Elongation factor Ts is the bacterial protein that helps elongation factor Tu exchange GDP for GTP. The site considered here combines a strand and loop around H66 and A67, a largely nonpolar helical patch at M99, A103 and A104, and a loop from F162 to D167 that mixes hydrophobic and charged side chains.

Target sequence: MSITAAQVNELRKITGAGLMDCKKALTETNGDLEQAVDYLRKKGLAAASKKAGRAATEGAVGSYIHAGGKIGVLVEVNCETDFVARNDNFQAFVKDIAMHIAAASPQYVRREEVPAELLEREKEIYRAKARETGKPENIIEKIIEGQINKFYAEICLMEQNFVKDPDKTVQQFLNETISSIGENMSVRRFARFVLGEGLEKKESDFAAEVAAAAGL

Starting binder, 93 residues: MKEKFREILREEKSLPDFDEDTFWVMFYVARKLKVSPKDMIEIMMEEIRTLQQNEALLKFLEKLPTEGFSPEDKKAKEKYLKKAEEEVKKRSQ

Folding the sequences together gives this model.
């Protein structure tokens, strides 16, 4: 089957991969665009795995301000060299992760950072619900395991579906970027601020109560 | 949930920094509210008003991935991408 330039360009637009990689992916998948995207995603994972042990102490702090200042995000992304830190592809990744955090509200970067107390509280909620089904305990434990994985996928940045491409996780997006850039990279930490979050509402309730009592 | 999505989008468009990233955030919102891609795009087209907003929407639609979209949703993207292109061209004359 002959792979056309139009097919290669379409895959490049979707994935950002190099021309040779796109051509190889289409060749290996007989021109099937969806399978070629999958092929490239798996290849990125393998390349990232080979680099994962390298020290990565350079990088950038990226930022994203949304809604005129009502949501703000800072994120630290590391790479191996200051040269890569200045690279447009690296900078675009950092911006995309900051925007993703603003939208998706992760609580932790990775599942290993979830406090045991929080995890056990969620497990007990799921266990109570699962026991109402009357199923054997070993089946209940598998149900709970699946629900915990879903919980991680909701609150851990690296396990969330990427807001710009929901067919991949943030970890997969990172792996693809590592493959493209050629250096180990990591998302180290973030902070997300929402205007008014954590403030008590009693003062606005008090003003409403005063207005109601006054006959206003 | 279409009306909740529209309400949130209206709040966003009153901001001075309404740009392409705003639409990416709204794409996330649409998925959480279980608003179809077709309905999302239609509401976005209905609610934008300025040339700057049309240009931002055009950039978003050009990049919007369609893997997992139904045939109806893919057709809506193609239709409204063309409409957005025409609107930007018309207003920039």
């Amino acid at each position: 089957m002959s792979i056309t330039a139009a097919q290669v360009n379409e895959l490049r637009k979707i994935t950002g991969a190099g021309l040779m990689d796109c051509k190889k992916a289409l060749t290996e998948t007989n021109g099937d665009l969806e399978q070629a995207v999958d092929y490239l995603r798996k290849k990125g994972l393998a390349a990232a795995s080979k680099k994962a042990g390298r020290a990565a102490t350079e990088g950038a702090v990226g930022s994203y301000i949304h809604a005129g200042g009502k949501i703000g995000v800072l994120v630290e992304v590391n790479c191996e060299t200051d040269f890569v830190a200045r690279n447009d592809n690296f900078q675009a990744f950092v911006k995309d992760i900051a925007m993703h955090i603003a939208a998706a509200s992760p609580q932790y970067v990775r599942r290993e950072e979830v406090p045991a107390e929080l995890l056990e509280r969620e497990k007990e909620i799921y266990r109570a619900k699962a026991r109402e089904t009357g199923k054997p305990e070993n089946i209940i434990e598998k149900i709970i395991e699946g629900q915990i994985n879903k919980f991680y996928a909701e609150i851990c940045l690296m396990e969330q579906n990427f807001v710009k491409d929901p067919d991949k996780t943030v970890q997969q997006f990172l792996n693809e970027t590592i493959s493209s850039i050629g250096e180990n990279m990591s998302v180290r930490r973030f902070a997300r601020f929402v205007l008014g979050e954590g403030l008590e509402k009693k003062e606005s309730d008090f003003a409403a109560e005063v207005a109601a009592a006054a006959g206003l | 949930m279409k009306e909740k999505f529209r309400e949130i989008l209206r709040e966003e468009k009153s901001l001075p920094d309404f740009d392409e990233d705003t639409f990416w955030v709204m794409f996330y919102v649409a998925r959480k509210l279980k608003v179809s891609p077709k309905d999302m795009i239609e509401i976005m087209m209905e609610e934008i008003r300025t040339l700057q907003q049309n240009e931002a929407l055009l950039k978003f639609l050009e990049k919007l991935p369609t893997e997992g979209f139904s045939p109806e949703d893919k057709k809506a993207k193609e239709k409204y991408l063309k409409k957005a292109e025409e609107e930007v061209k018309k207003r920039s004359q």

All structures and binding effects described here are computed, and none is measured. Every mutation is in the binder, and each variant is compared with the parent sequence, the best design up to that point.

## Variant 1: position 31

The verdict on R to W at position 31 is a severely impaired binder in the prediction. R31, on the binder's second helix, rests against target P166, whereas the variant has no reliably modelled binding mode. A rigid indole may fit poorly where a flexible, charged chain lay.

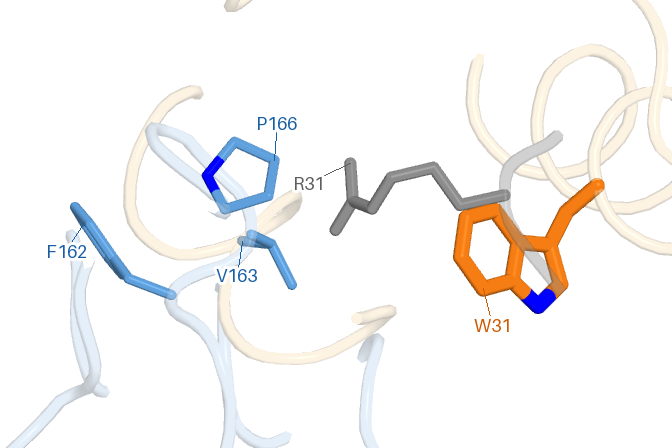
R to W at position 31, overlaid on the parent's pose, with the old side chain gray, the new one orange and target F162, V163 and P166 blue. Only one of the repeated predictions is pictured each time, with dashes for its possible hydrogen bonds; the discussion ignores those that don't recur across predictions.

## Variant 2: position 31

Predicted affinity for the variant with R to M at position 31 falls sharply. Methionine is flexible and could in principle cover target P166, yet no convincing complex emerges. Both replacements remove the guanidinium group, suggesting that its charge or hydrogen bonding matters. R31 stays.

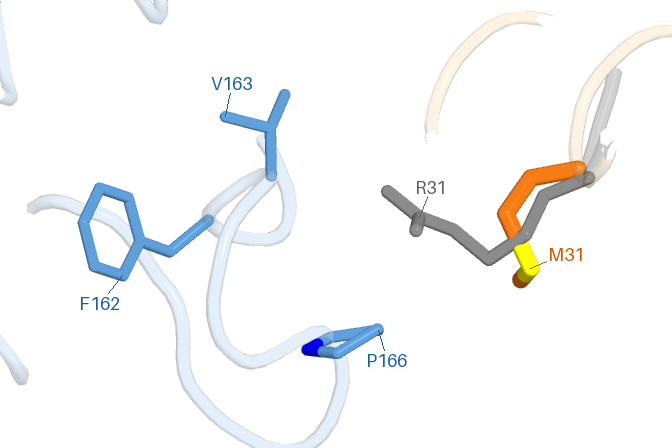
R to M at position 31, overlaid on the parent's pose beside target F162, V163 and P166.

## Variant 3: position 27

Under F to I at position 27, computed affinity drops steeply. Binder F27, also on the second helix, only grazes target V163 and P166, and the variant cannot be placed with confidence. Such light contact does not explain so large a loss.

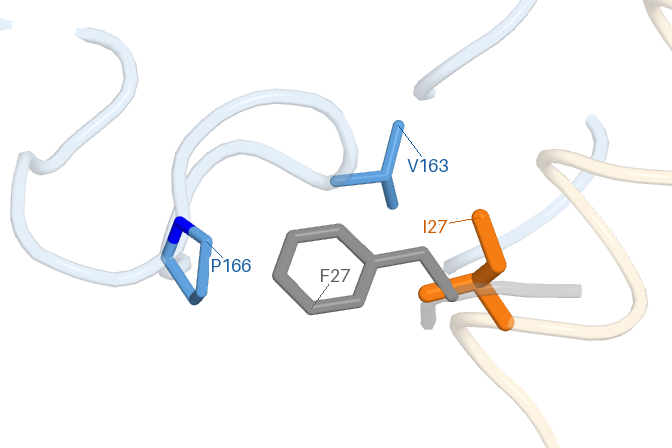
F to I at position 27, with target V163 and P166.

## Variant 4: position 21

With D to F at position 21, the binder is predicted to hold the target far less firmly. D21, early in the second helix, lies against target Y64 and M99 and forms a salt bridge with K95. Phenylalanine cannot pair with that lysine, which may be why the variant finds no dependable placement.

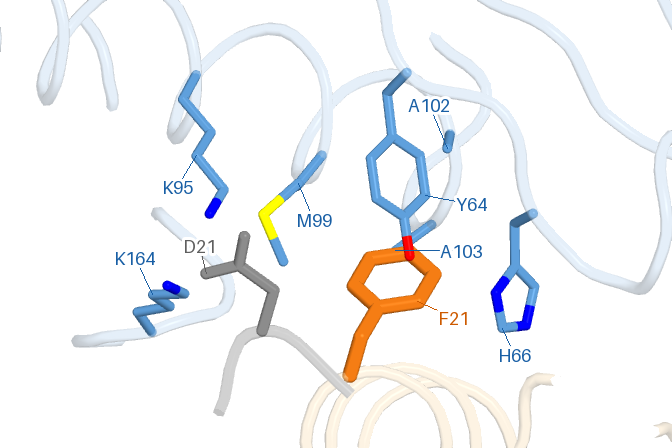
D to F at position 21, near target Y64, K95 and M99.

## Variant 5: positions 15, 25 and 28

With L to M at position 15, V to M at position 25 and Y to I at position 28, modelled binding weakens. In the parent sequence, loop residue L15 meets target A67, while on the second helix V25 meets target H66 and A103, and Y28 covers target A103, A104 and V163. The new contacts are uncertain, and no single mutation can be blamed. None is kept.

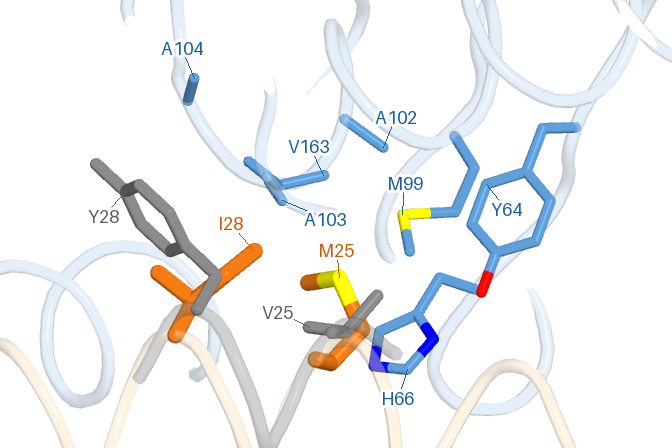
V to M at position 25 and Y to I at position 28, near target H66, A103, A104 and V163.

## Variant 6: position 21

Relative to the parent sequence, D to M at position 21 makes the predicted interaction much weaker. Methionine might suit target Y64 and M99, but it gives up the salt bridge to K95, and the complex is poorly defined. Flexible and aromatic hydrophobes both fail here, which points to the carboxylate.

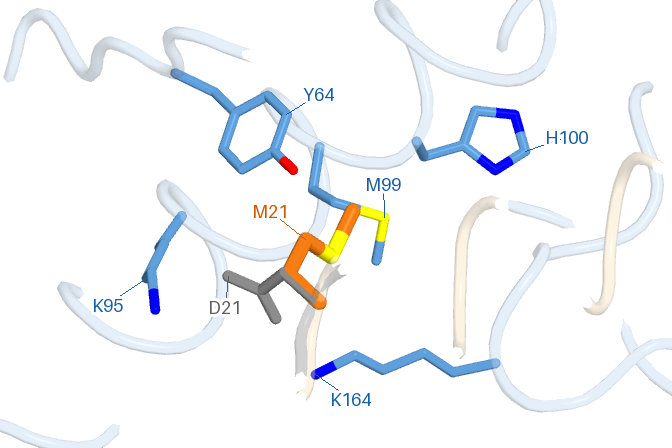
D to M at position 21, overlaid on the parent's pose near target Y64, K95 and M99.

## Variant 7: position 27

For F to L at position 27, the computed verdict is a greatly impaired binder. The faint contacts with target V163 and P166 give way to an uncertain binding mode. Since neither aliphatic replacement serves, the ring may support the binder's own structure. The starting design remains the parent sequence.

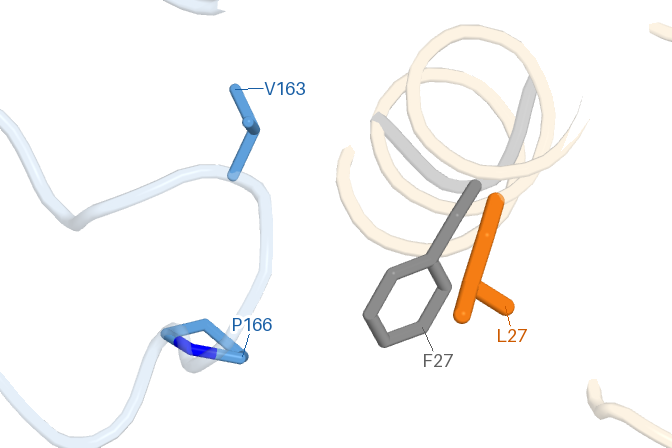
F to L at position 27, with target V163 and P166.

## Variant 8: position 67

Predicted affinity for the variant with E to R at position 67 rises sharply. E67, in a binder loop, holds a negative charge near target D165 and D167. Arginine instead forms salt bridges with target D38 and D167 and lies along E34 and V37. Turning repulsion into attraction apparently outweighs the nearby positive charge of target R41. This variant becomes the parent sequence.

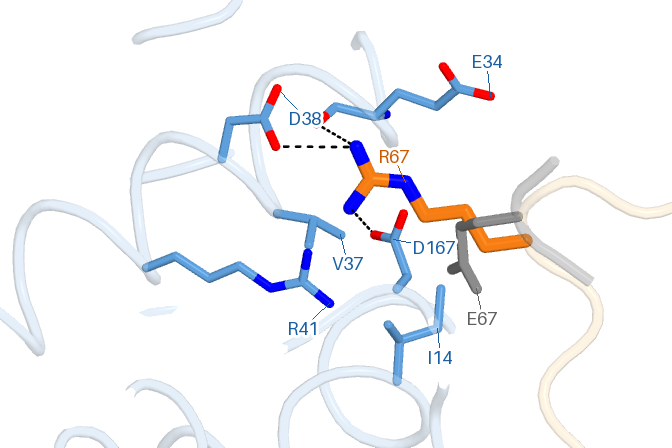
E to R at position 67, among target E34, V37, D38, R41 and D167.

## Variant 9: position 67

Under R to L at position 67, expected affinity goes far down. Leucine cannot make arginine's salt bridges, and no trustworthy complex is obtained. This acidic region seems to reward a positive charge beyond the mere absence of a negative one, and R67 is retained.

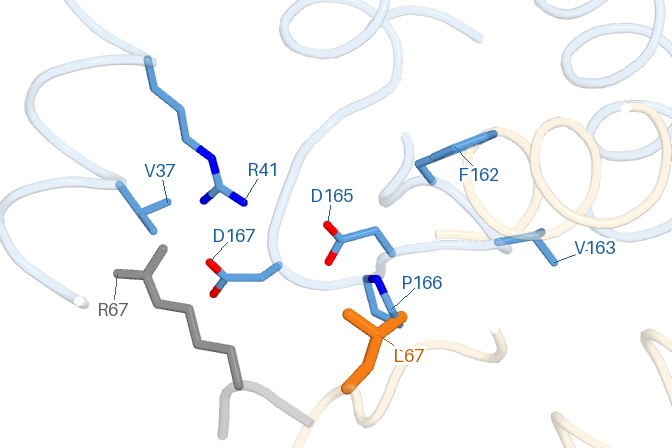
R to L at position 67, overlaid on the parent's pose near target V37, R41, D165 and D167.

## Variant 10: position 22

With T to G at position 22, the modelled binder holds the target more firmly. T22, on the second helix, only brushes target Y64 and H66, and glycine makes no lasting contact. Elsewhere, binder D17 now meets target A67 and hydrogen bonds to the backbone of G68. Removing the side chain may let the neighbouring loop settle closer. G22 is carried forward.

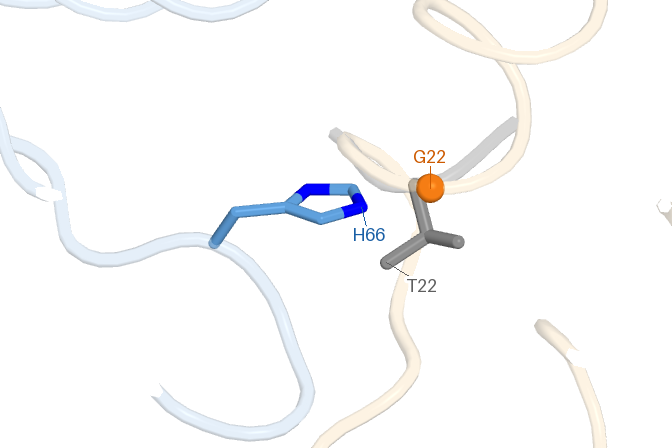
T to G at position 22, beside target H66.

## Variant 11: position 15

With L to Y at position 15, predicted binding improves. Both side chains lie against target A67 and G68, where a flat ring may cover the small residues better. Binder K4 also gains a salt bridge with target E209, and binder V25 gains contact with target A103, so the benefit may be partly indirect. Y15 joins the parent sequence.

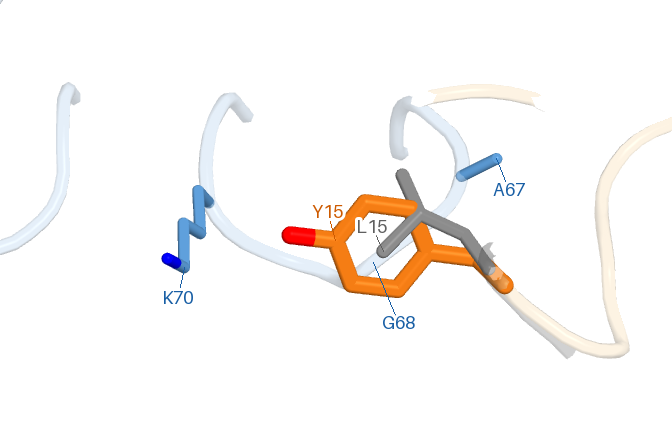
L to Y at position 15, with target A67, G68 and K70.

## Variant 12: position 28

Relative to the parent sequence, Y to M at position 28 makes the computed interaction weaker. Methionine still reaches target A103, A104 and V163, and binder D21 gains a salt bridge with target K164. However, binder K4 loses target E209 and A213, and binder V25 loses target A103. The ring may set how the binder sits on this patch, and Y28 stays.

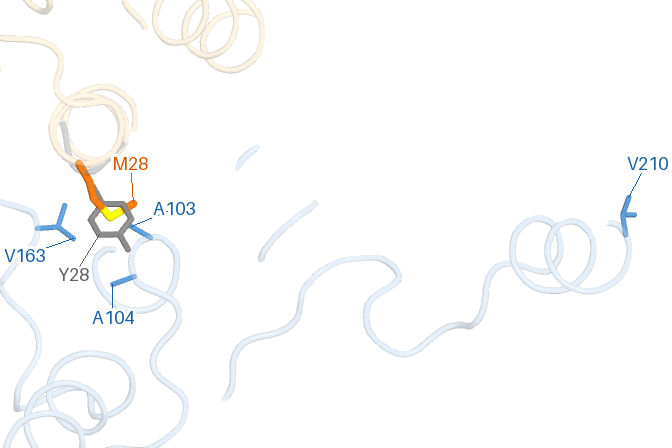
Y to M at position 28, with target A103, A104, V163 and V210.

## Variant 13: position 24

The verdict on W to D at position 24 is a binder predicted to be badly impaired. W24, on the second helix, lies against target M99 and K164, while the variant has no clear docking geometry. Aspartate could in principle pair with the lysine, but probably cannot replace the indole's broad nonpolar surface. W24 is kept.

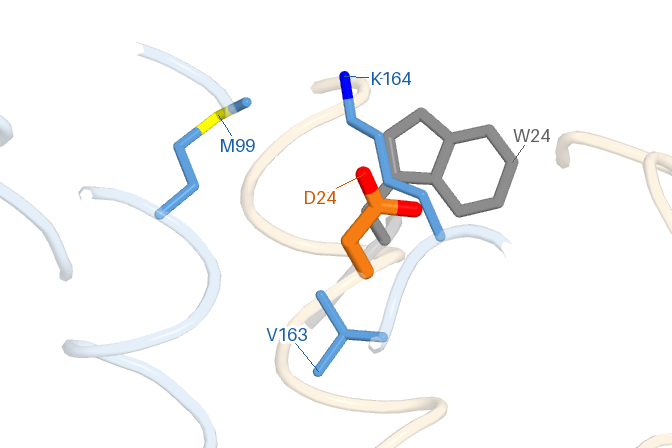
W to D at position 24, with target M99, V163 and K164.

## Variant 14: position 17

Predicted affinity for the variant with D to I at position 17 falls steeply. Loop residue D17 touches target A67 and hydrogen bonds to the G68 backbone, whereas isoleucine merely skims I65, A67 and G68. Binder P65 also loses target D165, although binder M1 gains target A213. The missing hydrogen bond is a likely cause, and D17 remains.

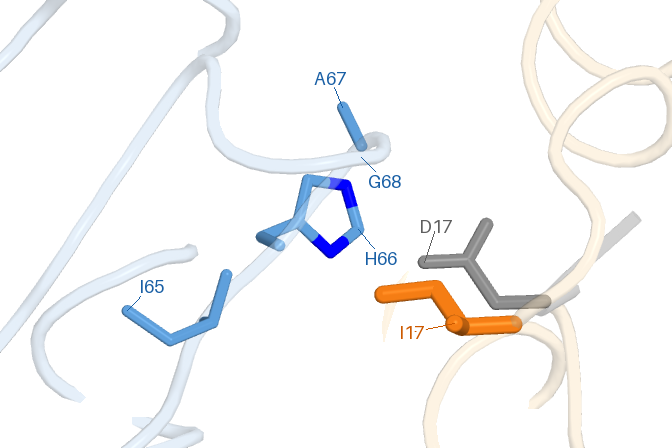
D to I at position 17, with target I65, H66, A67 and G68.

## Variant 15: positions 25, 32 and 68

Under V to F at position 25, K to G at position 32 and G to S at position 68, computed affinity goes up. F25 keeps valine's contacts with target H66 and A103, though not F206, and offers them a larger face. G32, on the second helix, gives up lysine's contact with target V210. In the loop, S68 adds a hydrogen bond to target D167 where glycine had no stable partner.

Binder D21 also gains a salt bridge with target K164, while binder K4, Y15 and V29 lose target A213, G68 and F206, respectively. The contributions cannot be separated, and all three mutations are carried forward.

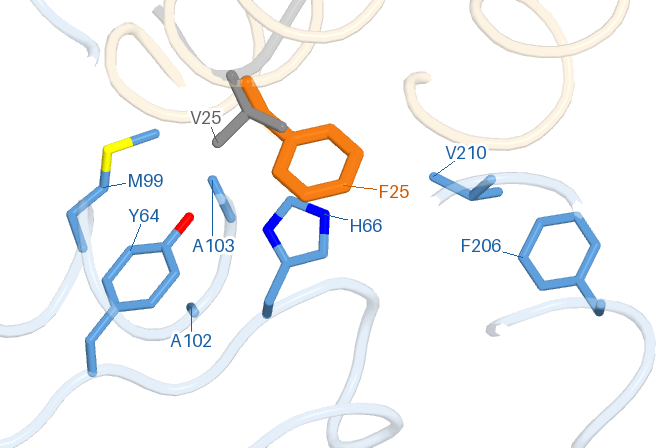
V to F at position 25, near target H66, M99, A103 and F206.

## Variant 16: position 33

With L to M at position 33, the binder is expected to hold the target about as firmly. Either side chain, on the second helix, scarcely reaches target A213, consistent with a tolerant edge position. Binder F25 gains contact with target M99, while binder S68 loses its hydrogen bond to target D167. The parent sequence is unchanged.

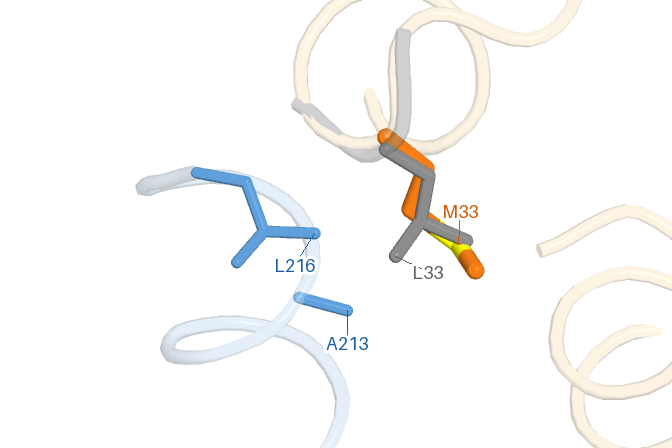
L to M at position 33, with target A213 and L216.

## What the target favors

The best design is variant 15, predicted to bind far better than the start and modelled with a confident interface. It carries Y15, G22, F25, G32, R67 and S68.

Final sequence: MKEKFREILREEKSYPDFDEDGFWFMFYVARGLKVSPKDMIEIMMEEIRTLQQNEALLKFLEKLPTRSFSPEDKKAKEKYLKKAEEEVKKRSQ

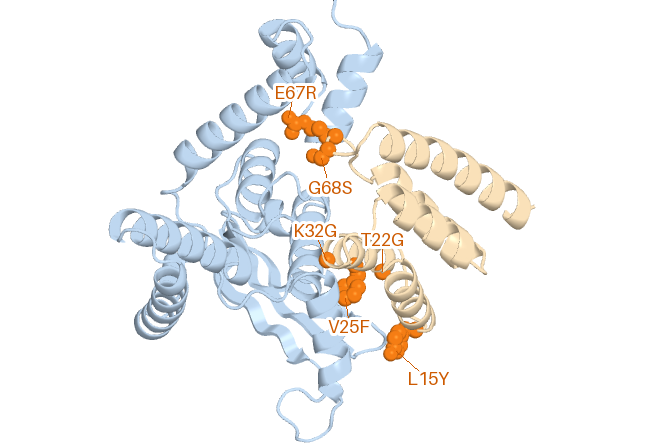
The final complex, with the target pale blue, the binder pale orange and side chains that differ from the start as orange spheres.

The predictions favor an aromatic face on the binder's second helix: W24 against target M99 and K164, F27 beside P166, and Y28 over A103, A104 and V163. Binder Y15 extends the coverage to target A67 and K70, and glycine is preferred to threonine at position 22. F25, G32 and S68 are supported only as a group.

Around this face, the models favor specific polar partners. Binder D17 hydrogen bonds to the backbone of target G68, and D21 pairs with target K95 and K164. Binder R31 lies on target P166 and, in the final complex, hydrogen bonds to the V163 backbone. Position 67 favors arginine, whose salt bridge in that complex is with target E34.

The predictions argue against hydrophobic replacements at these four polar positions, an acid at 24 or 67, and aliphatic substitutes for the rings at 27 and 28, even where a ring's contact with the target looks slight.